# Designing a minibinder against a fungal Clr5 domain

The target was a Clr5 domain-containing protein from Agaricomycetes incertae sedis, possibly just one domain of it. Its binding site was largely helical, with hydrophobic side chains bordered by charged and polar ones.

Target sequence: MPNQYKPLPPEIDLKPIIELYYHMGLSDINIARRSIDHFDKDTYGLGVKSVKRMRKKWGLTSTRQQKHTIETITEDVAEIKRNFPNSGADAIKKTLMSEKNIRVPREVVLSLLKEIEPEAVIARRYRKKEVHVTTATGSEC

Starting binder, 83 residues: SEEEEEDEEDEEEEAEEAEEEAEEGTPAGLMLRLVELGIKIHMRLRRIRERGSASEEDIRSLRSLHRLVMRTMRKLIAVLAAQ

Predicted starting complex, target first:
Amino acid sequence: MPNQYKPLPPEIDLKPIIELYYHMGLSDINIARRSIDHFDKDTYGLGVKSVKRMRKKWGLTSTRQQKHTIETITEDVAEIKRNFPNSGADAIKKTLMSEKNIRVPREVVLSLLKEIEPEAVIARRYRKKEVHVTTATGSEC
Amino acid sequence: SEEEEEDEEDEEEEAEEAEEEAEEGTPAGLMLRLVELGIKIHMRLRRIRERGSASEEDIRSLRSLHRLVMRTMRKLIAVLAAQ
Repeated sequence: MPNQYKPLPPEIDLKPIIELYYHMGLSDINIARRSIDHFDKDTYGLGVKSVKRMRKKWGLTSTRQQKHTIETITEDVAEIKRNFPNSGADAIKKTLMSEKNIRVPREVVLSLLKEIEPEAVIARRYRKKEVHVTTATGSEC
Repeated sequence: SEEEEEDEEDEEEEAEEAEEEAEEGTPAGLMLRLVELGIKIHMRLRRIRERGSASEEDIRSLRSLHRLVMRTMRKLIAVLAAQ
């Protein structure tokens, strides 16, 4: 074929799909691959560079672009912990993304939790592995 | 340019995030599949609304999507119950 260029799918259809995948935390590579499956691939194309360009246009920043640290998320995590005191790193990361559009590596959240509640972090691992009838009597697993 | 360099850095970090993306058969992968089926249903229903009527192909497509949703949901429930 003399050229392989295909136009982007209509933005009115494409934008909500990209936003949905982005808010689920998918990478730009996977957003491109999965979004094009909703359109006629003979007519339309969607590359990673196009996804990055559109996402940036819409203000949907990447984890690297947001550059969050323990310091930048401390207040937001404290707010989440006040409302959900028993939340672990995975739940807090999901809440940060879904409710605050804060995209941060799990390890950063976990590091913060280890600083502010080290015993609770250990206890949540323990409870997840050993929840059954005898836990109230002090059995450890 | 600066934009192109930024895109390359984003790809590296997003590849790391992709390590944790859904795999076939895990709860996360099955949930993602359900979301994708929902997108297909939504787009079909929107076409029907814009046209003002449903063709036989539209009905057949919706029945097929319904079966896939039910199958995927059963798999998700089974995986969650096994944990």

The binder's second helix laid L32, V35, I39 and M43 against a target patch that included L20, Y21, M24 and F39, while its acidic first helix made scattered contacts. All structures and binding effects here were predicted, not measured, and may be mistaken.

## 1. E3Q, E11S, E36A, M43L

This mutant was a far poorer predicted binder than the starting design, with no reliable pose. Binder E36 had hydrogen-bonded to target Y21 and formed a salt bridge with R34. Alanine can do neither, a plausible cause, although M43's packing on target D13 and F39 was also at stake.

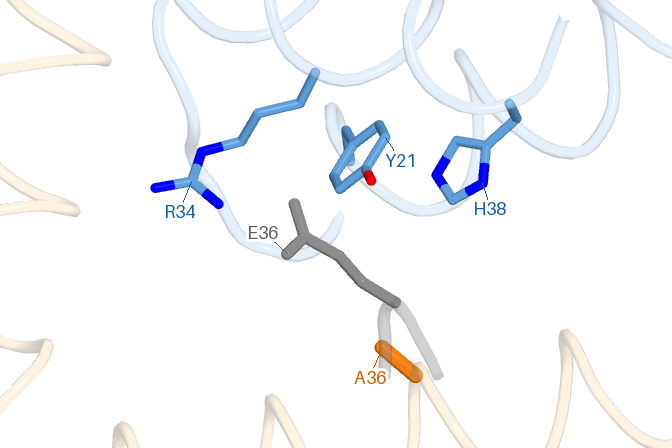
E36A on the earlier pose beside target Y21, R34 and H38, with the old side chain gray, the new orange and target residues blue. Only one of the repeated predictions is pictured each time, with dashes for its possible hydrogen bonds; a bond that most other predictions lack is treated as absent in the text.

## 2. D10Y, E12M, V35K, M43I

These mutations gave a poorer predicted binder, which docked differently. V35K kept contact with target L20 but lost M24, perhaps because a charge suited that hydrophobic patch badly. M43I traded target F39 for I17, and binder positions 10 and 12 held no lasting contact.

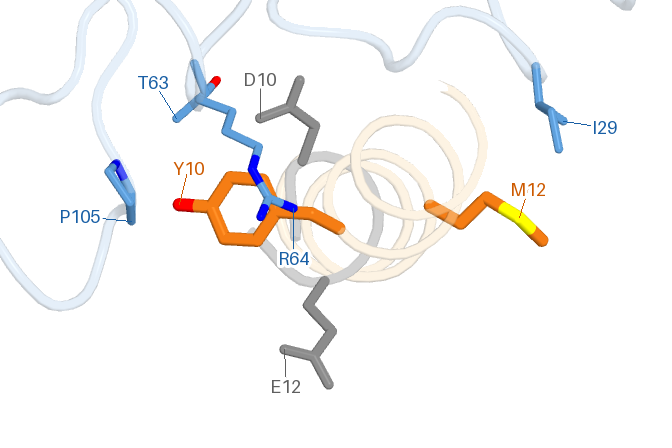
D10Y and E12M with target I29, T63, R64 and P105.

## 3. E3R, E17L, E36Y, M43L

The result was a much poorer predicted binder that could not be placed confidently. Tyrosine at binder position 36 lacked the charge to pair with target R34. M43L was again present, however, so the two suspects could not be separated.

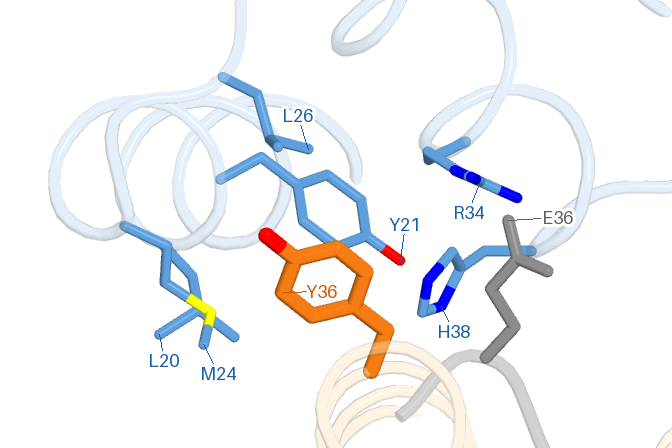
E36Y near target Y21, R34 and H38.

## 4. E9D, D10N, L32F, V35I

This combination was also a far poorer predicted binder, without a dependable pose. Binder L32 had nestled among target Y21, M24, L26 and R34, and V35 against L20 and M24. Both replacements were larger and may have crowded the patch.

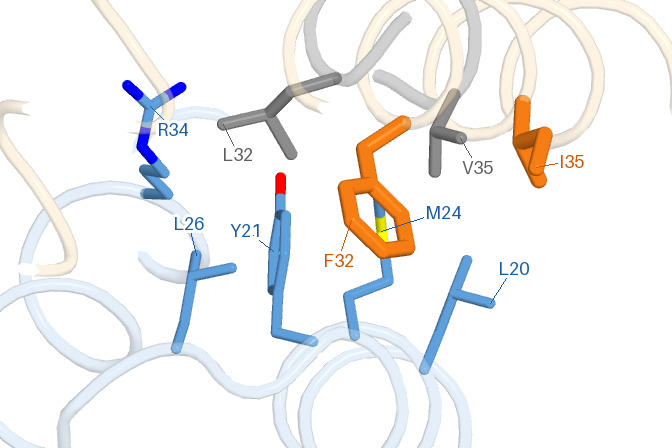
L32F and V35I on the earlier pose, with target L20, Y21, M24 and L26.

## 5. E3L, A18G, E21Q, L32K

A much poorer predicted binder emerged, its placement uncertain. L32K put a positive charge beside target R34 and hydrophobic neighbours, probably a costly exchange. A18G may also have loosened the binder's first helix, where E21 had hydrogen-bonded to target N30.

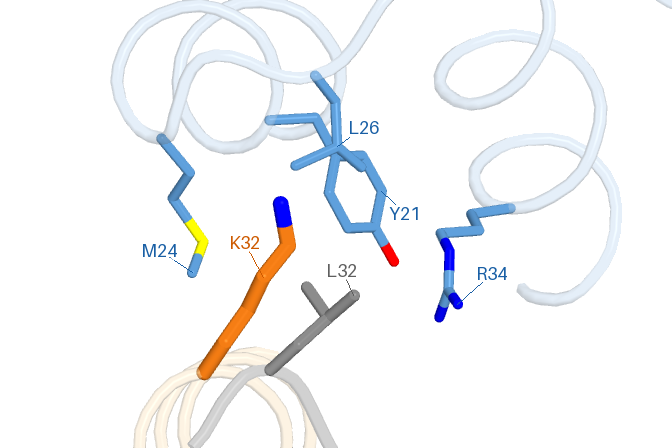
L32K on the earlier pose, with target Y21, M24, L26 and R34.

## 6. E6M, D7T, D10E, E11A

The mutant was about as good a predicted binder as the starting design, which remained the working design. The pose shifted, and binder position 7 lost its packing on target K52. The other three residues had made little or no contact, so this stretch seemed to contribute little.

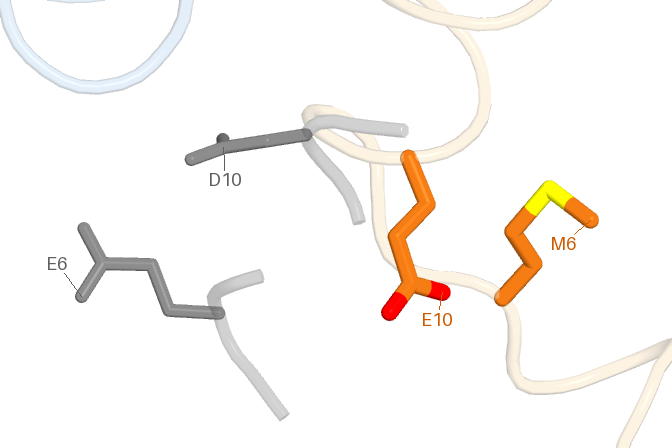
D10E and E6M, with no target residue near enough to draw.

## 7. D7F, E21D, E36Q, M43R

These changes made a far poorer predicted binder, with no trustworthy pose. Glutamine at binder position 36 could still hydrogen-bond but could not form the salt bridge to target R34. M43R also brought a charge toward target F39, and either change could have mattered.

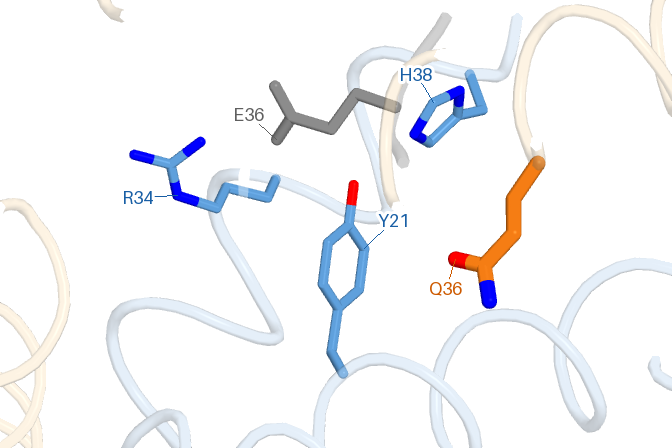
E36Q on the earlier pose, with target Y21, R34 and H38.

## 8. E13N, E17I, E20Q, R46K

This mutant was a better predicted binder and became the working design. Three glutamates that had made little or no contact gave way to residues that packed: N13 on target I29, binder I17 on I29 and R33, and Q20 on L26 and N30. Binder K46 preserved the salt bridge to target D13.

As the pose shifted, binder E9 paired with target K52, and E16 gained packing on S27 and a backbone hydrogen bond to N30, although binder I39 lost target Y21. Fuller use of the first helix likely explained the gain.

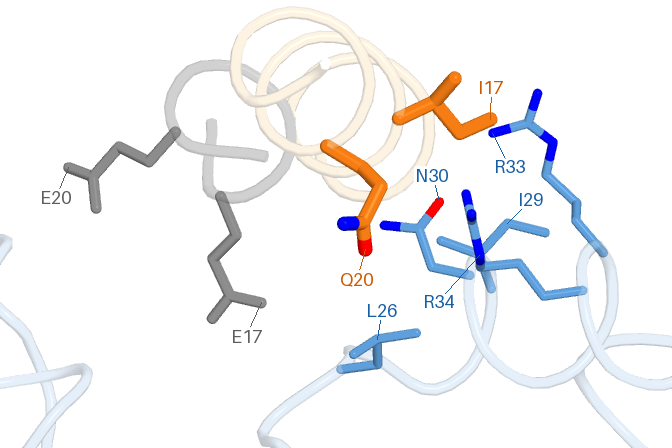
E20Q and E17I with target L26, I29, N30 and R33.

## 9. E23W, I39D, K40Y, M43Q

Against the new working design, this was a far poorer predicted binder and had no convincing pose. I39D placed a carboxylate where isoleucine had packed on target I17, L20 and H38, and burying charge is expensive. K40Y also replaced a lysine that had hydrogen-bonded to target H38 and the D37 backbone.

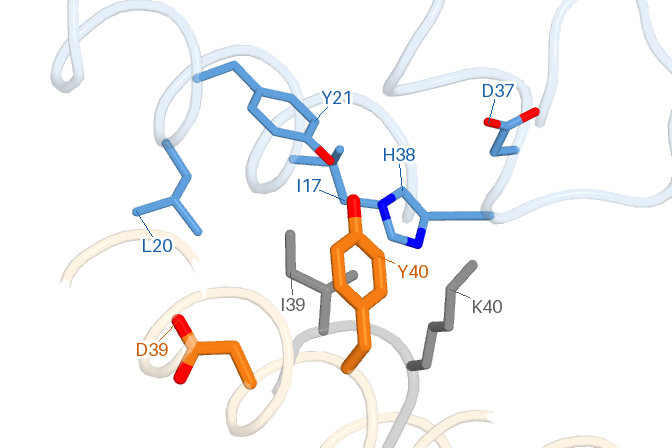
K40Y and I39D on the earlier pose, with target I17, L20, D37 and H38.

## 10. E16D, L30F, E36D, R63M

These mutations produced a better predicted binder and were carried forward. Binder D36, though shorter, kept the hydrogen bond to target Y21 and the salt bridge to R34, and D16 kept its predecessor's contacts. Binder I39 regained target Y21, while Q20 lost L26. Positions 30 and 63 made no steady contact, and the source of the gain remained unclear.

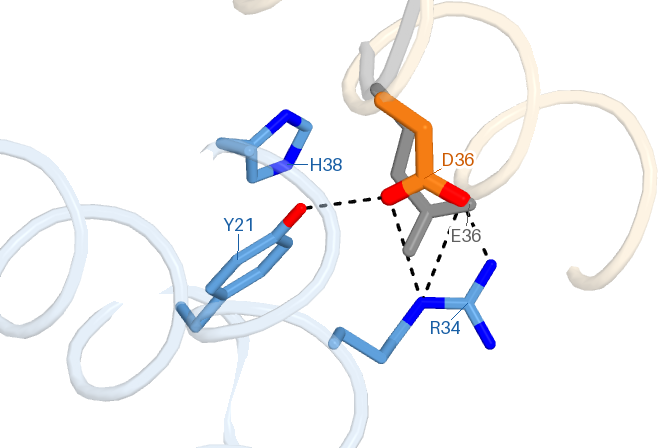
E36D with target Y21, R34 and H38.

## 11. E5G, L32I, V35A, V69T

The mutant proved a better predicted binder and replaced the working design. Binder I32 retained target L26 and R34 but gave up Y21 and M24, and A35 kept only M24. Positions 5 and 69 had no steady contact. Reduced packing does not explain an improvement, though a smaller residue at 35 may have let the helix sit more comfortably.

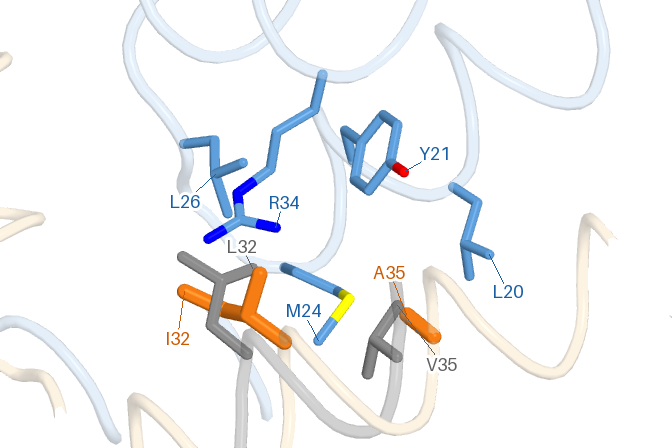
L32I and V35A with target L20, Y21, M24, L26 and R34.

## 12. E19Q, A35L, D36S, K46E

This set yielded a much poorer predicted binder, lacking a credible pose. D36S removed the charge that paired with target R34, and K46E turned an attraction to target D13 into a likely repulsion. A35L also added bulk against target M24.

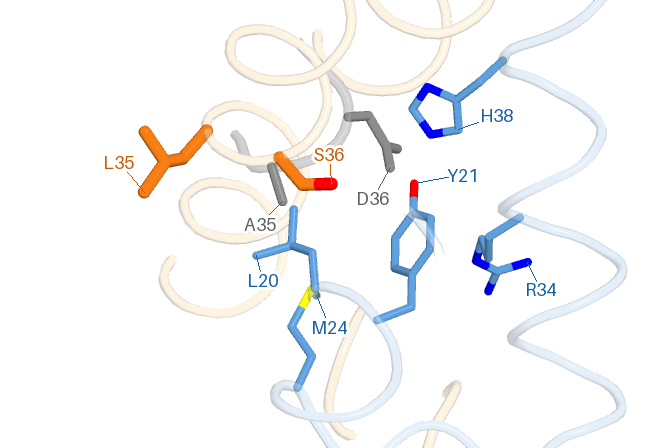
D36S and A35L with target Y21, M24 and R34.

## 13. E9D, A28R, A35F, I39T

Again the mutant was a far poorer predicted binder, with its position unresolved. A35F may have crowded target M24, while I39T offered less hydrophobic surface to target I17, L20, Y21 and H38. E9D shortened the side chain that had reached target K52.

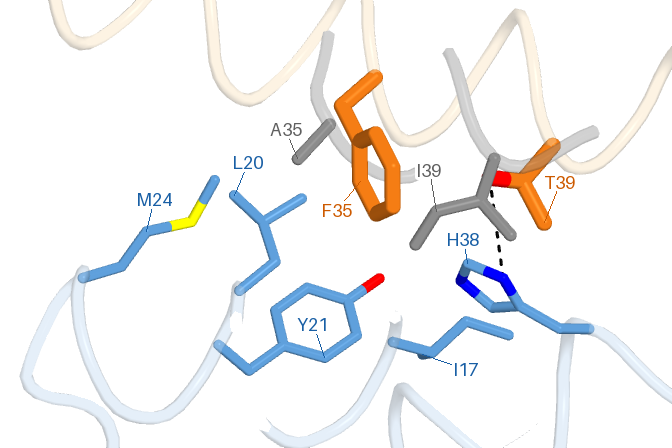
I39T and A35F with target I17, L20, Y21 and M24.

## 14. E9R, E23R, A28L, F30M

Here the outcome was a much poorer predicted binder in a shifted pose. Binder E9 and E23 had formed salt bridges with target K52 and K94, and neither arginine held a contact, consistent with like charges repelling. Binder Q20 also lost a hydrogen bond to target R34, and L28 only grazed M24.

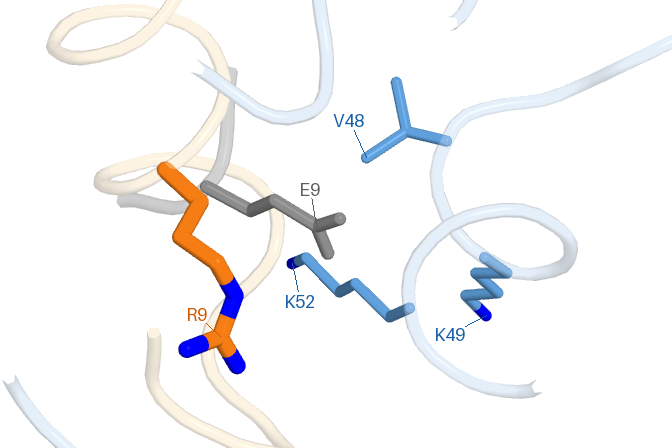
E9R with target V48, K49 and K52.

## 15. E9H, Q20M, E23P, I39L

The mutant was a far poorer predicted binder and docked differently. Binder L39 kept all of isoleucine's partners, but positions 9, 20 and 23 lost their links to target K52, N30, R34 and K94. The damage therefore probably lay in the first helix, which proline may also have distorted.

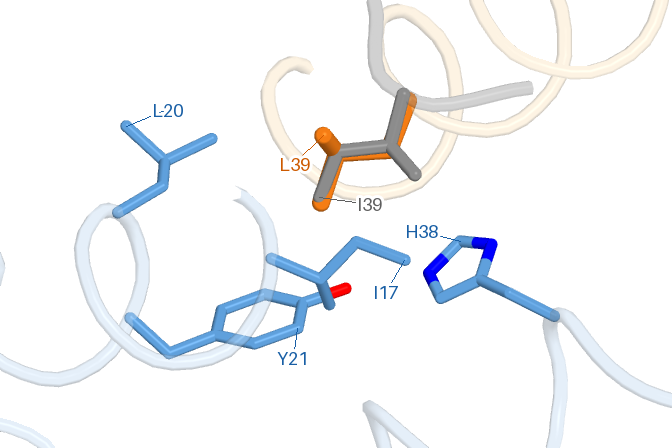
I39L with target I17, L20, Y21 and H38.

## 16. I17R, A28V, A35L, K40E

These mutations made a much poorer predicted binder. Binder R17 lost the packing on target I29 and R33, perhaps repelled by the latter, and E40 kept a hydrogen bond to target H38 but no longer packed there. Binder L35 touched more of the target, adding L20 and Y21, yet the pose shifted and the first helix lost its bonds to target K52, N30 and R34.

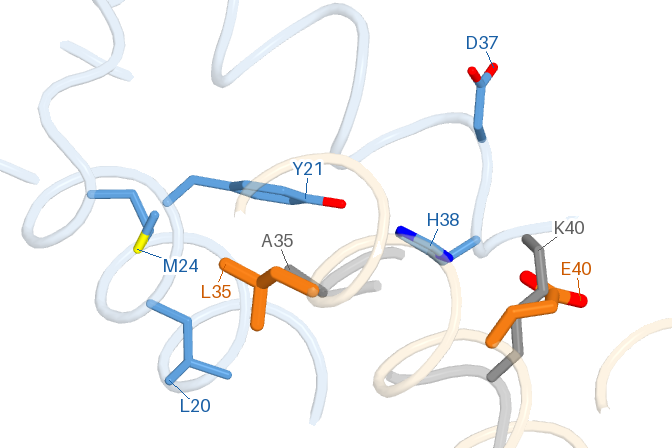
K40E and A35L with target L20, Y21, M24 and H38.

## 17. N13G, Q20F, F30L, M43E

This was a far poorer predicted binder, for which no pose was secure. Phenylalanine at binder position 20 could not supply glutamine's hydrogen bond to target R34. N13G removed a side chain that had packed on target I29, and M43E set a charge beside target F39 and near acidic D13.

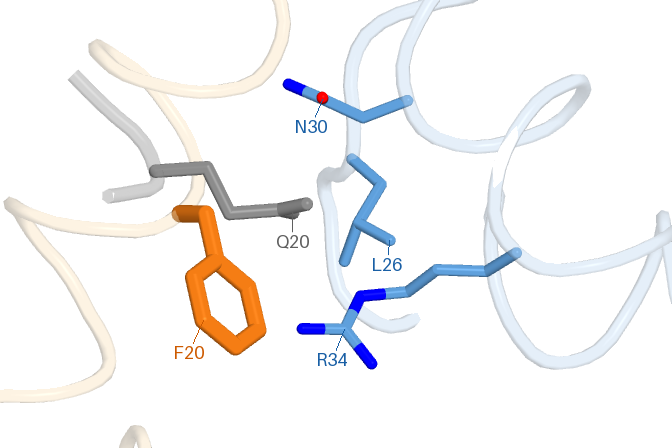
Q20F on the earlier pose, with target L26, N30 and R34.

## What the predictions favored

The best design was mutant 11, which included the mutations of mutants 8 and 10. It was a far better predicted binder than the start, with a confidently modelled interface.

Final binder: SEEEGEDEEDEENEADIAEQEAEEGTPAGFMIRLADLGIKIHMRLKRIRERGSASEEDIRSLMSLHRLTMRTMRKLIAVLAAQ

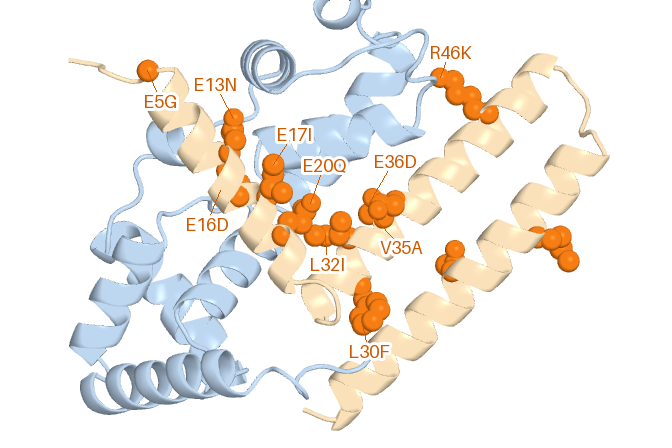
The final complex, with the target pale blue, the binder pale orange and changed side chains as orange spheres.

Because mutations came in groups, each preference was an inference. On the binder's second helix, the predictions favored an aliphatic residue at 32 against target L26 and R34, alanine at 35 against M24, isoleucine at 39 against I17, L20, Y21 and H38, and methionine at 43 against F39. Around these, they favored an acid at 36 for target Y21 and R34, lysine at 40 for H38, and a positive charge at 46 for D13.

On the first helix, they favored binder N13 and I17 against target I29, D16 beside S27 and N30, and Q20 hydrogen-bonded to R34. Binder glutamates 4, 9 and 23 paired with target R64, K52 and K94.

The changes to avoid, by these predictions, were bulk at binder position 35, charge at the hydrophobic positions, loss of the acid at 36, and reversal of charges that formed salt bridges.